# A helical minibinder against an Lsr2 family protein

The surface covered by the starting binder combined exposed aromatic side chains, prolines and small aliphatic groups, with arginines alongside. It was formed by strands and loops of the target, an Lsr2 family protein from Streptosporangiaceae.

Target sequence: MSLFRCGRFPSGEWPIRTSAGIVWFRDGQAEVDADSGLAAALREVPAVFGIIEDGVTEPPTEPPTEPSTETPTGTPEVPERPAQSAVKAAWVDYAVACGADPGEAEALTKPELIERYGSQ

Starting binder, 72 residues: SNYYYEMAEMKKLAEEFLREVAEKLKDYPKYRAYVEAMVKEKLKRAKSLEEFKKFLKPVRDFIEDLIEYAEN

Folding the sequences together gives this model.
């Protein structure tokens, strides 16, 4: 069994749809079988729902960078737009190169960085 | 009291709210699907019109948060 918490809806009964079914959160908590498809599906729910698995940190998503990365990275001070699969740190560096405050860029989520700077 | 009247009113309110969701989240179909499912599943369980109305208020606030999150 795994406990999931939902900080966005901390009280009441809230049905959260997942790819594997509906999970009912009661007072911001739901227990699901840790090895079930429901647990895996809860981990896919967008972060804005505030769902966190208790006692397990979501693994960092390090997208596999293809070895066919075409650009030698020894290049100088004006970085090109990072790939959408690039780690958050690359997007933070890009945002700073675009004039963002480093502290603020680090406080943004990767999707927010991509949305703000990725359409260039 | 009139249980069947309340169920009919809840269904009508849900249909109106789902149209609001569709309009507000038309640019974010993934979020729209999550919110629509939330409303539909609560409609199945709600036992009174007042319970359902109290549920919809924070959902409307959440829709605004979703839009802000998606645009920032």
């Amino acid at each position: 069994m795994s406990l999931f918490r939902c900080g966005r809806f901390p009280s009441g009964e809230w049905p959260i749809r997942t790819s594997a079914g509906i999970v009912w959160f009661r007072d911001g908590q739901a227990e699901v079988d840790a090895d079930s498809g429901l647990a895996a599906a809860l981990r896919e729910v967008p972060a804005v729902f505030g769902i966190i698995e208790d006692g397990v940190t979501e693994p960092p998503t390090e997208p596999p960078t293809e070895p066919s990365t075409e650009t030698p990275t020894g290049t100088p001070e004006v970085p090109e737009r990072p790939a959408q699969s690039a780690v958050k740190a690359a997007w933070v560096d890009y945002a700073v190169a675009c004039g963002a405050d480093p502290g603020e860029a680090e406080a943004l989520t990767k999707p927010e960085l991509i949305e703000r700077y990725g359409s260039q | 009291s009139n249980y069947y009247y309340e169920m009919a009113e809840m269904k009508k309110l849900a249909e109106e709210f789902l149209r609001e969701v569709a309009e507000k989240l038309k640019d974010y179909p993934k979020y729209r699907a999550y919110v629509e499912a939330m409303v539909k599943e609560k409609l199945k369980r709600a036992k009174s019109l007042e319970e359902f109305k109290k549920f919809l208020k924070p959902v409307r606030d959440f829709i605004e948060d979703l839009i802000e999150y998606a645009e920032n």

Every structure and outcome here reflects a computed view of the interface, and none was measured in a laboratory.

Target residues are labelled as such, and all others are the binder's. On helix 2, Y34 lay against target R17, V45, P46 and F49, and M38 against target F9, W14 and P15. On helix 3, F55 and V59 met target W14, while F62 reached target R8, F9, V48 and F49. Each variant was made from the template, meaning the best design so far.

## Y4->F/E41->D

Predicted affinity increased with Y4->F/E41->D, and this variant became the template. The shorter acid at position 41 kept its contacts with target P15 and I22 and added a salt bridge to target R17. The binder shifted, and F4 lay against target E112 and E115, whereas the tyrosine had lacked a steady partner. Either mutation could have supplied the gain.

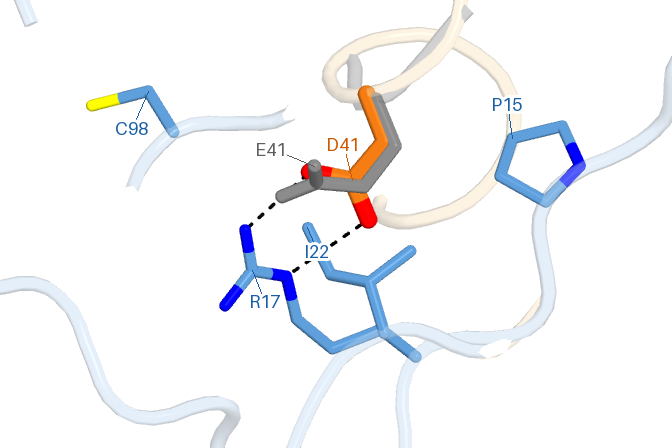
E41->D near target P15, R17 and I22 (blue), with the old side chain gray, the new one orange and the old binder laid onto the new pose. In every panel, a dashed line is a polar contact in that particular model; the discussion ignores those that don't recur across predictions.

## A8->R/P58->G/Y69->D

The variant A8->R/P58->G/Y69->D came out ahead in the prediction and was carried forward. Binder R8 formed a salt bridge with target E115, plausibly a useful charge pair. G58 gave up the proline's contact with target F9, and D69 touched target V48 as the tyrosine had. Elsewhere, R45 gained a hydrogen bond to the backbone of target G99.

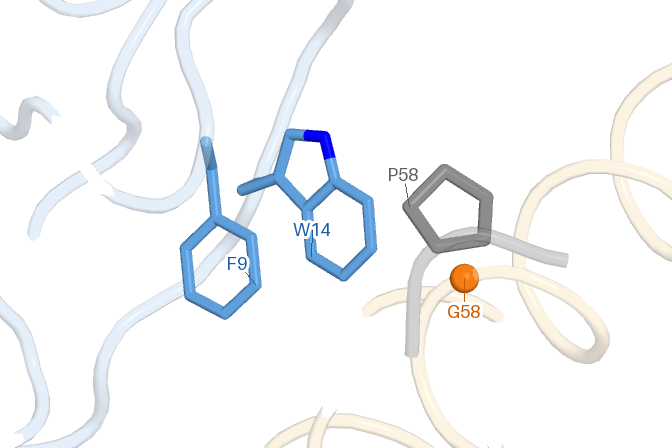
P58->G beside target F9 and W14.

## M7->Y/K42->W

With M7->Y/K42->W, predicted affinity was much lower. Position 7 still met target R116. Tryptophan at 42 retained target W24 but lost the lysine's contact with target P15 and its hydrogen bond to the backbone of target E13, suggesting that a slender, flexible donor suited this site better.

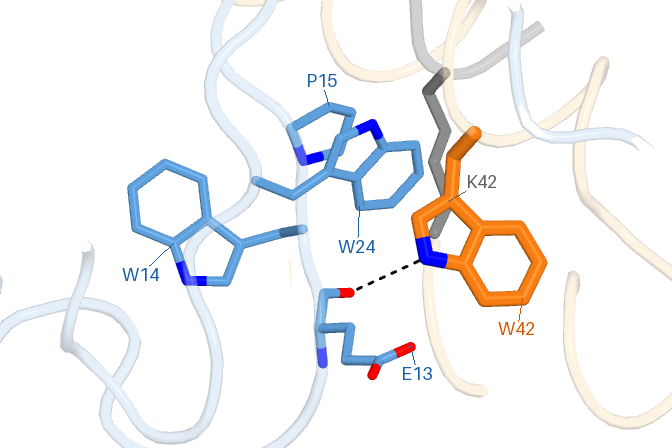
K42->W among target E13, W14, P15 and W24.

## K42->R/K47->Y

The pair K42->R/K47->Y was predicted to impair binding. Arginine preserved the contacts at 42, but Y47 replaced a salt bridge to target E104 with packing against target E104 and R116. That lost charge pair may have mattered, as may the loss of the backbone hydrogen bond from L43 to target R116.

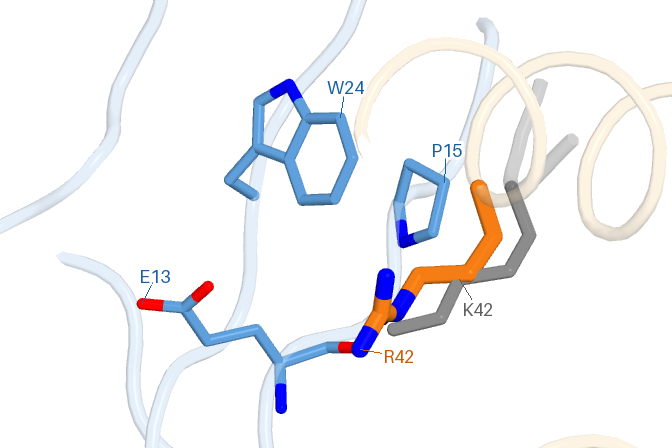
K42->R with target E13, P15 and W24.

## Y3->I/K44->R

The variant Y3->I/K44->R scored below the template. Y3 had covered target L108 and E112, whereas isoleucine only grazed the latter. R44 gained a hydrogen bond to target Q120 but brought its positive charge near target R17. Reduced packing and repulsion were both plausible costs.

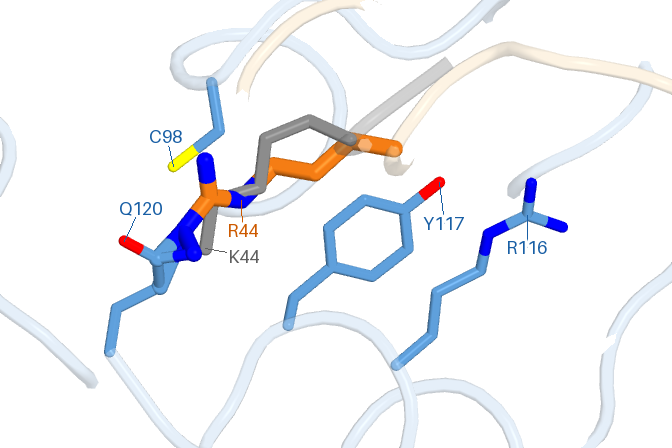
K44->R near target C98, R116, Y117 and Q120.

## Y31->W/E51->R/F62->Q

Predicted affinity decreased sharply with Y31->W/E51->R/F62->Q. W31 kept the tyrosine's partners, and R51 removed a close approach of like charges at target E13. Polar Q62, however, lost the phenylalanine's contacts with target V48 and F49, making reduced hydrophobic cover the likeliest explanation.

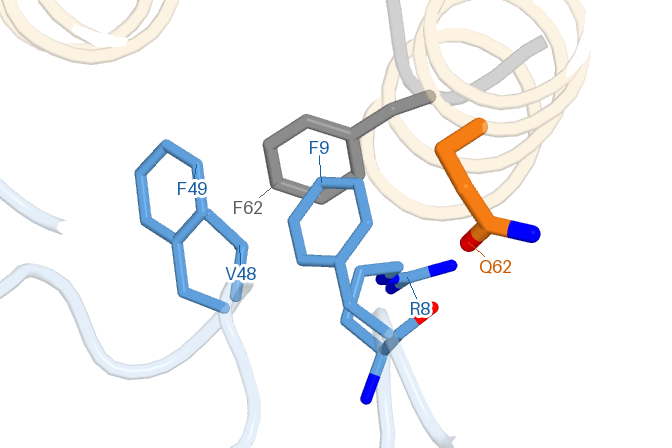
F62->Q beside target R8, F9, V48 and F49.

## D41->R/K42->R/R45->N

The combination D41->R/K42->R/R45->N came out far behind in the prediction. The binder could not be placed reliably, so its new contacts were unknown. In the template, D41 had paired with target R17, which an arginine might repel, and R45 had stretched across target W24 and A100, a long reach for asparagine.

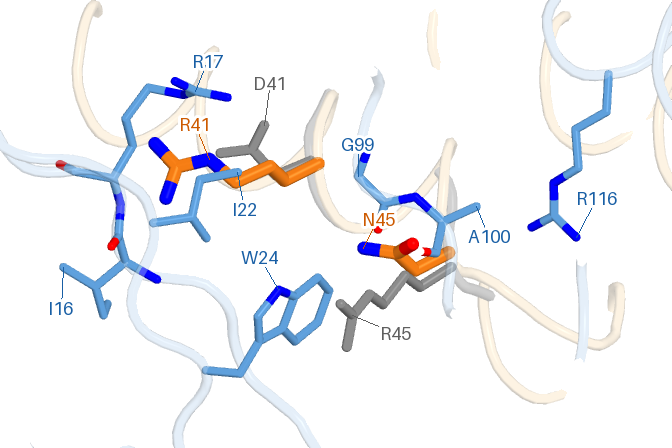
D41->R/R45->N laid onto the template's pose, near target R17, I22, W24 and A100.

## A33->S/D41->M

Predicted affinity was lower for A33->S/D41->M. Methionine preserved packing with target P15 and I22 but could not form the salt bridge to target R17. S33 hydrogen-bonded to that arginine, apparently without making up for the lost charge pair and other contacts.

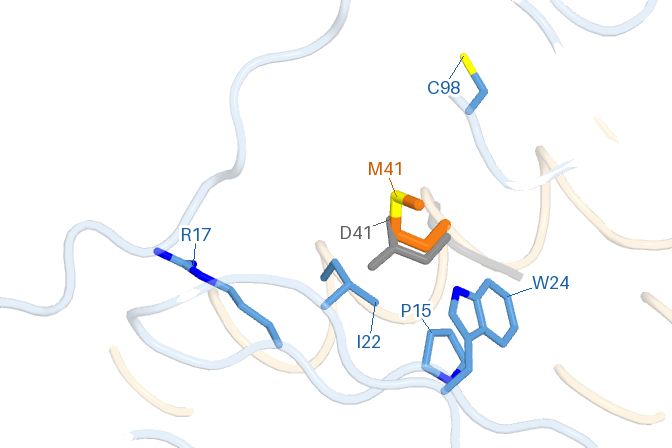
D41->M among target P15, R17, I22 and W24.

## F4->H/A46->Q/E51->K

Together, F4->H/A46->Q/E51->K were predicted to impair binding. None of the new residues held a steady contact. The packing of F4 against target P111, E112 and E115 disappeared, as did the backbone hydrogen bond from A46 to target R116. These losses probably outweighed any relief from removing the acid near target E13.

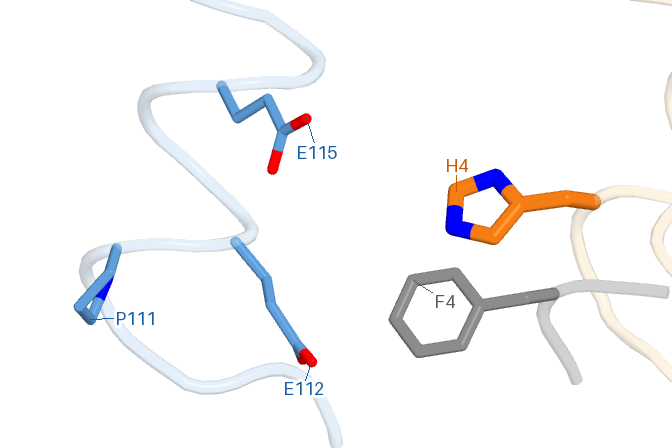
F4->H beside target P111, E112 and E115.

## Y3->S/K30->E/F62->L

The variant Y3->S/K30->E/F62->L came out behind in the prediction. S3 lost target L108 and E112, E30 lost target P46, and L62 kept only target R8 and F49. The binder shifted and F4 also let go, so the cost may have been spread across the interface.

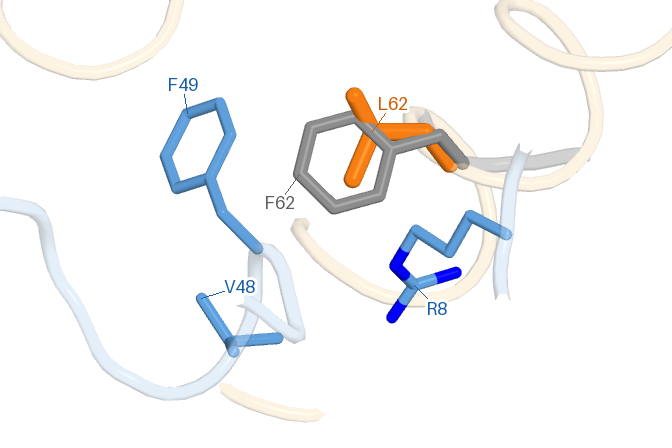
F62->L near target R8, V48 and F49, with the old binder laid onto the new pose.

## Y3->D/M38->Y/K44->W

For Y3->D/M38->Y/K44->W, predicted affinity was far lower. No dependable binding geometry emerged, leaving only the old contacts as clues. A rigid tyrosine might not fit where M38 had nestled among target F9, W14 and P15, and D3 would put an acid near target E112.

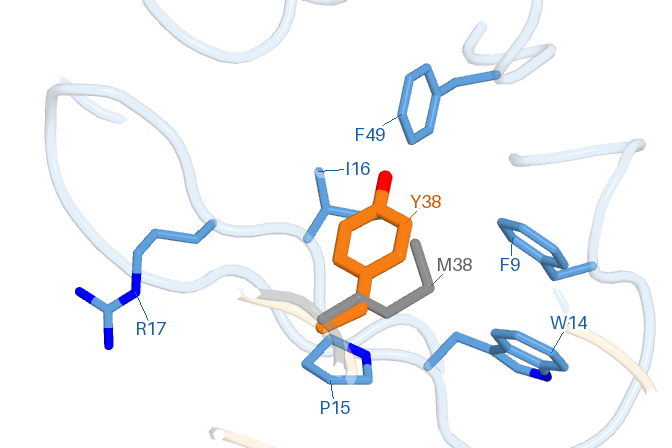
M38->Y laid onto the template's pose, among target F9, W14, P15 and F49.

## F4->L/Y31->E/K42->Q

Predicted affinity decreased with F4->L/Y31->E/K42->Q. Glutamine retained the lysine's contacts, including the hydrogen bond to the backbone of target E13. L4 no longer reached target P111, and E31 exchanged target V48 for target F49 while staying on target P46. Placing a charge on that nonpolar patch may have been costly.

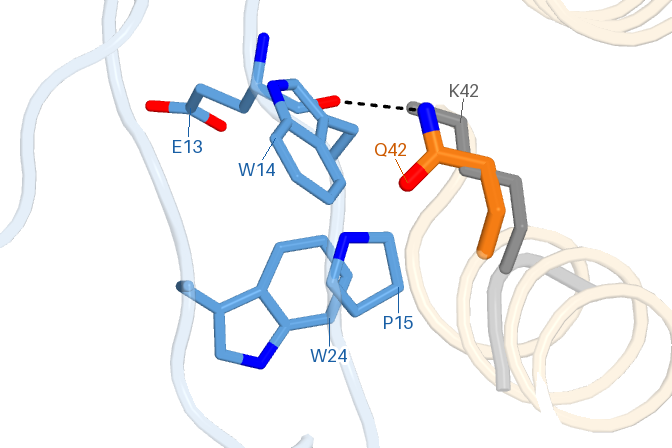
K42->Q with target E13, W14, P15 and W24.

## K30->I/F55->V/D61->W

The variant K30->I/F55->V/D61->W scored far below the template, and its position on the target was uncertain. K30 had touched target P46 and F55 target W14, while D61 had only brushed target R8. Lost aromatic packing, or the poor fit of beta-branched valine in a helix, might have contributed.

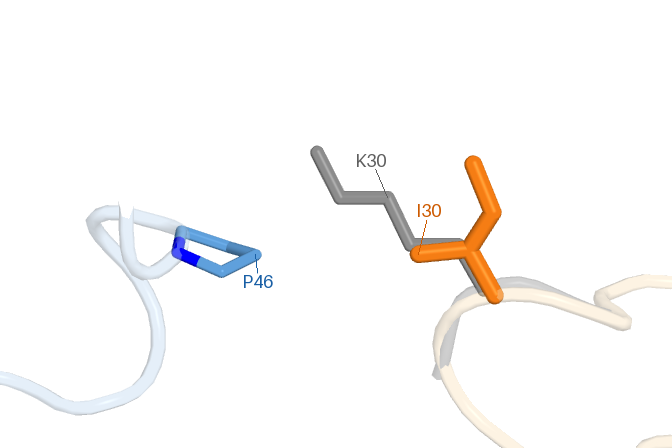
K30->I laid onto the template's pose, beside target P46.

## Y3->N/K44->D/R45->W

The mutations Y3->N/K44->D/R45->W lowered predicted affinity. N3 lost target L108 and E112, and D44 lost target Y117. W45 kept target W24 but neither target A100 nor the hydrogen bond to target G99. The binder shifted and F4 detached too, suggesting a looser hold on the target's helical region.

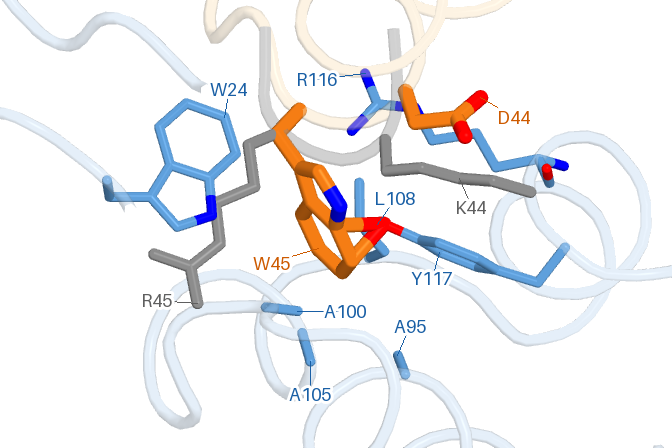
K44->D/R45->W near target W24, A100, R116 and Y117.

## D41->E/F55->M

The pair D41->E/F55->M was predicted to impair binding severely. Restoring glutamate preserved the charge but lost the salt bridge to target R17, hinting that side-chain length mattered. M55 also lost the phenylalanine's contact with target W14, and the binder shifted, so neither mutation could be blamed alone.

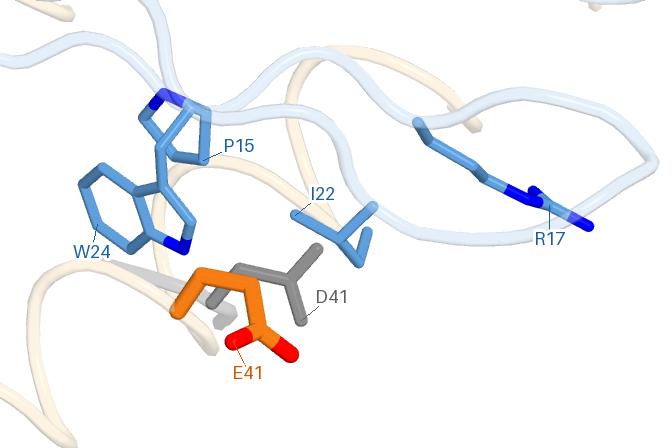
D41->E among target P15, R17, I22 and W24.

## K11->R/L66->Y

Predicted affinity was essentially unchanged by K11->R/L66->Y, and the template was retained. R11 kept the salt bridge to target E115 but not the hydrogen bond to its backbone. Y66 lay against target R8 instead of target V48, while D65 lost its salt bridge to target R8. The new packing may have offset the losses.

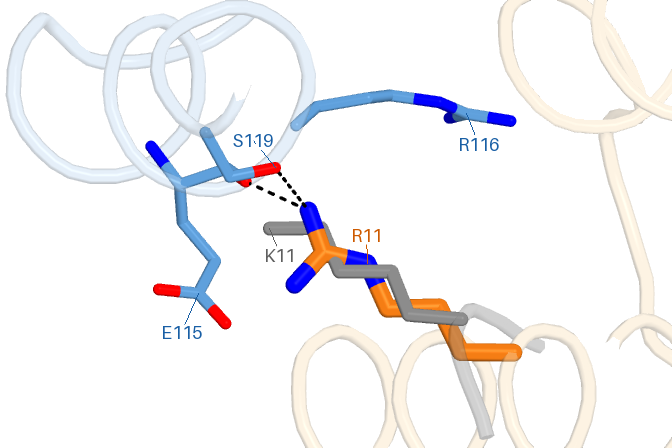
K11->R near target E115, R116 and S119.

## A37->Y/A46->E

With A37->Y/A46->E, the design came out far behind in the prediction and had no trustworthy placement. A37 had sat against target R17, and the backbone of A46 had hydrogen-bonded to target R116. Such close approaches may have left little room for larger side chains.

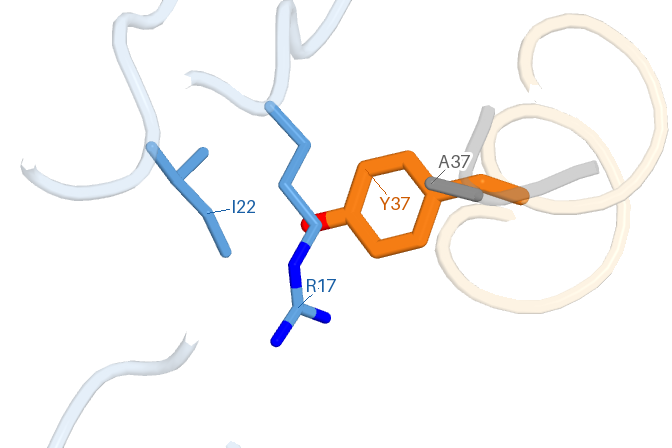
A37->Y beside target R17 and I22.

## R8->Y/A33->S/E64->P

Predicted affinity was higher with R8->Y/A33->S/E64->P, which became the template. None of the new residues touched the target steadily, and the salt bridge from binder R8 to target E115 was gone. Elsewhere, R45 gained contact with target D101 and L66 with target F49. The mutated residues' contacts did not explain the gain, and proline usually disrupts a helix.

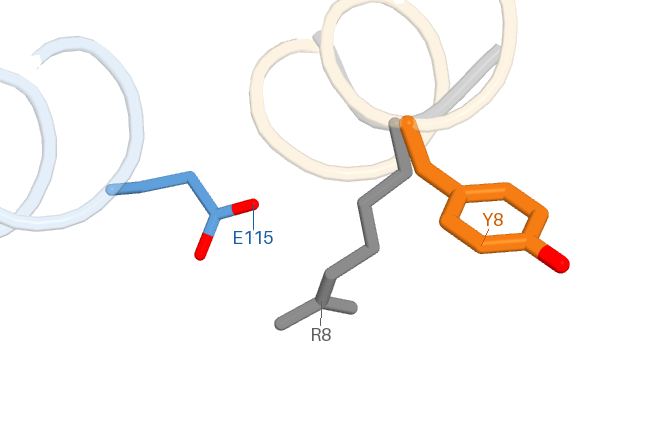
Binder R8->Y near target E115.

## F4->L/M38->H/D41->S

The variant F4->L/M38->H/D41->S scored far below the new template and could not be positioned with confidence. Histidine brought polarity where M38 had contacted target F9, W14, P15 and F49, serine removed the charge that paired with target R17, and leucine replaced the ring beside target P111. Any of these could have contributed.

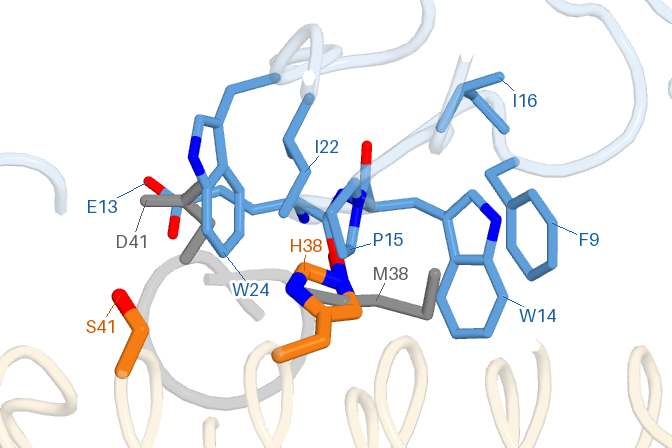
M38->H/D41->S near target F9, W14, P15 and I22.

## The best design

The best design carried Y4->F/A8->Y/A33->S/E41->D/P58->G/E64->P/Y69->D relative to the start. Its predicted affinity was much higher, and its interface was modelled with confidence.

Final sequence: SNYFYEMYEMKKLAEEFLREVAEKLKDYPKYRSYVEAMVKDKLKRAKSLEEFKKFLKGVRDFIPDLIEDAEN

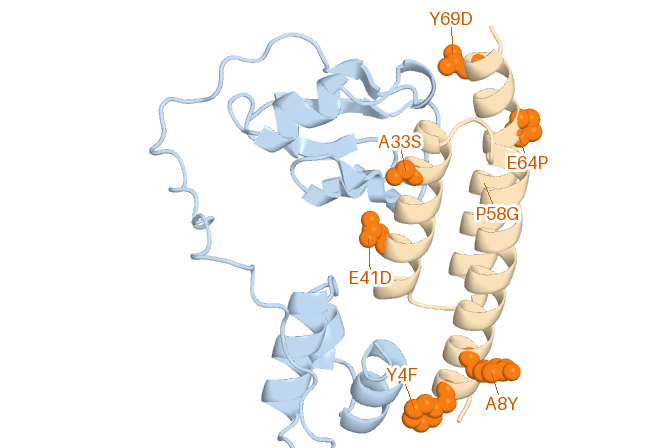
The final complex, with the target pale blue, the binder pale orange and side chains that differ from the start as orange spheres.

## What this target wants from a binder

The predictions favored hydrophobic cover of the target's strands and loops: aromatic Y31 and Y34 around target P46, flexible M38 among target F9, W14 and P15, F55 and V59 on target W14, and F62 across target V48 and F49. On the target's helical region, they favored aromatic Y3 and F4 against target L108, P111, E112 and E115.

The preferred polar contacts came from a short acid at 41 facing target R17, lysine at 42 reaching the backbone of target E13, and arginine at 45 reaching that of target G99. The backbone of residues 43, 44 and 46 hydrogen-bonded to target R116 and Y117, and alanine was favored at 37 and 46.

The predictions disfavored variants that replaced D41 or M38, removed the rings at 3, 4, 55 or 62, or enlarged those alanines. Because every variant combined mutations, these preferences for single positions remain inferences.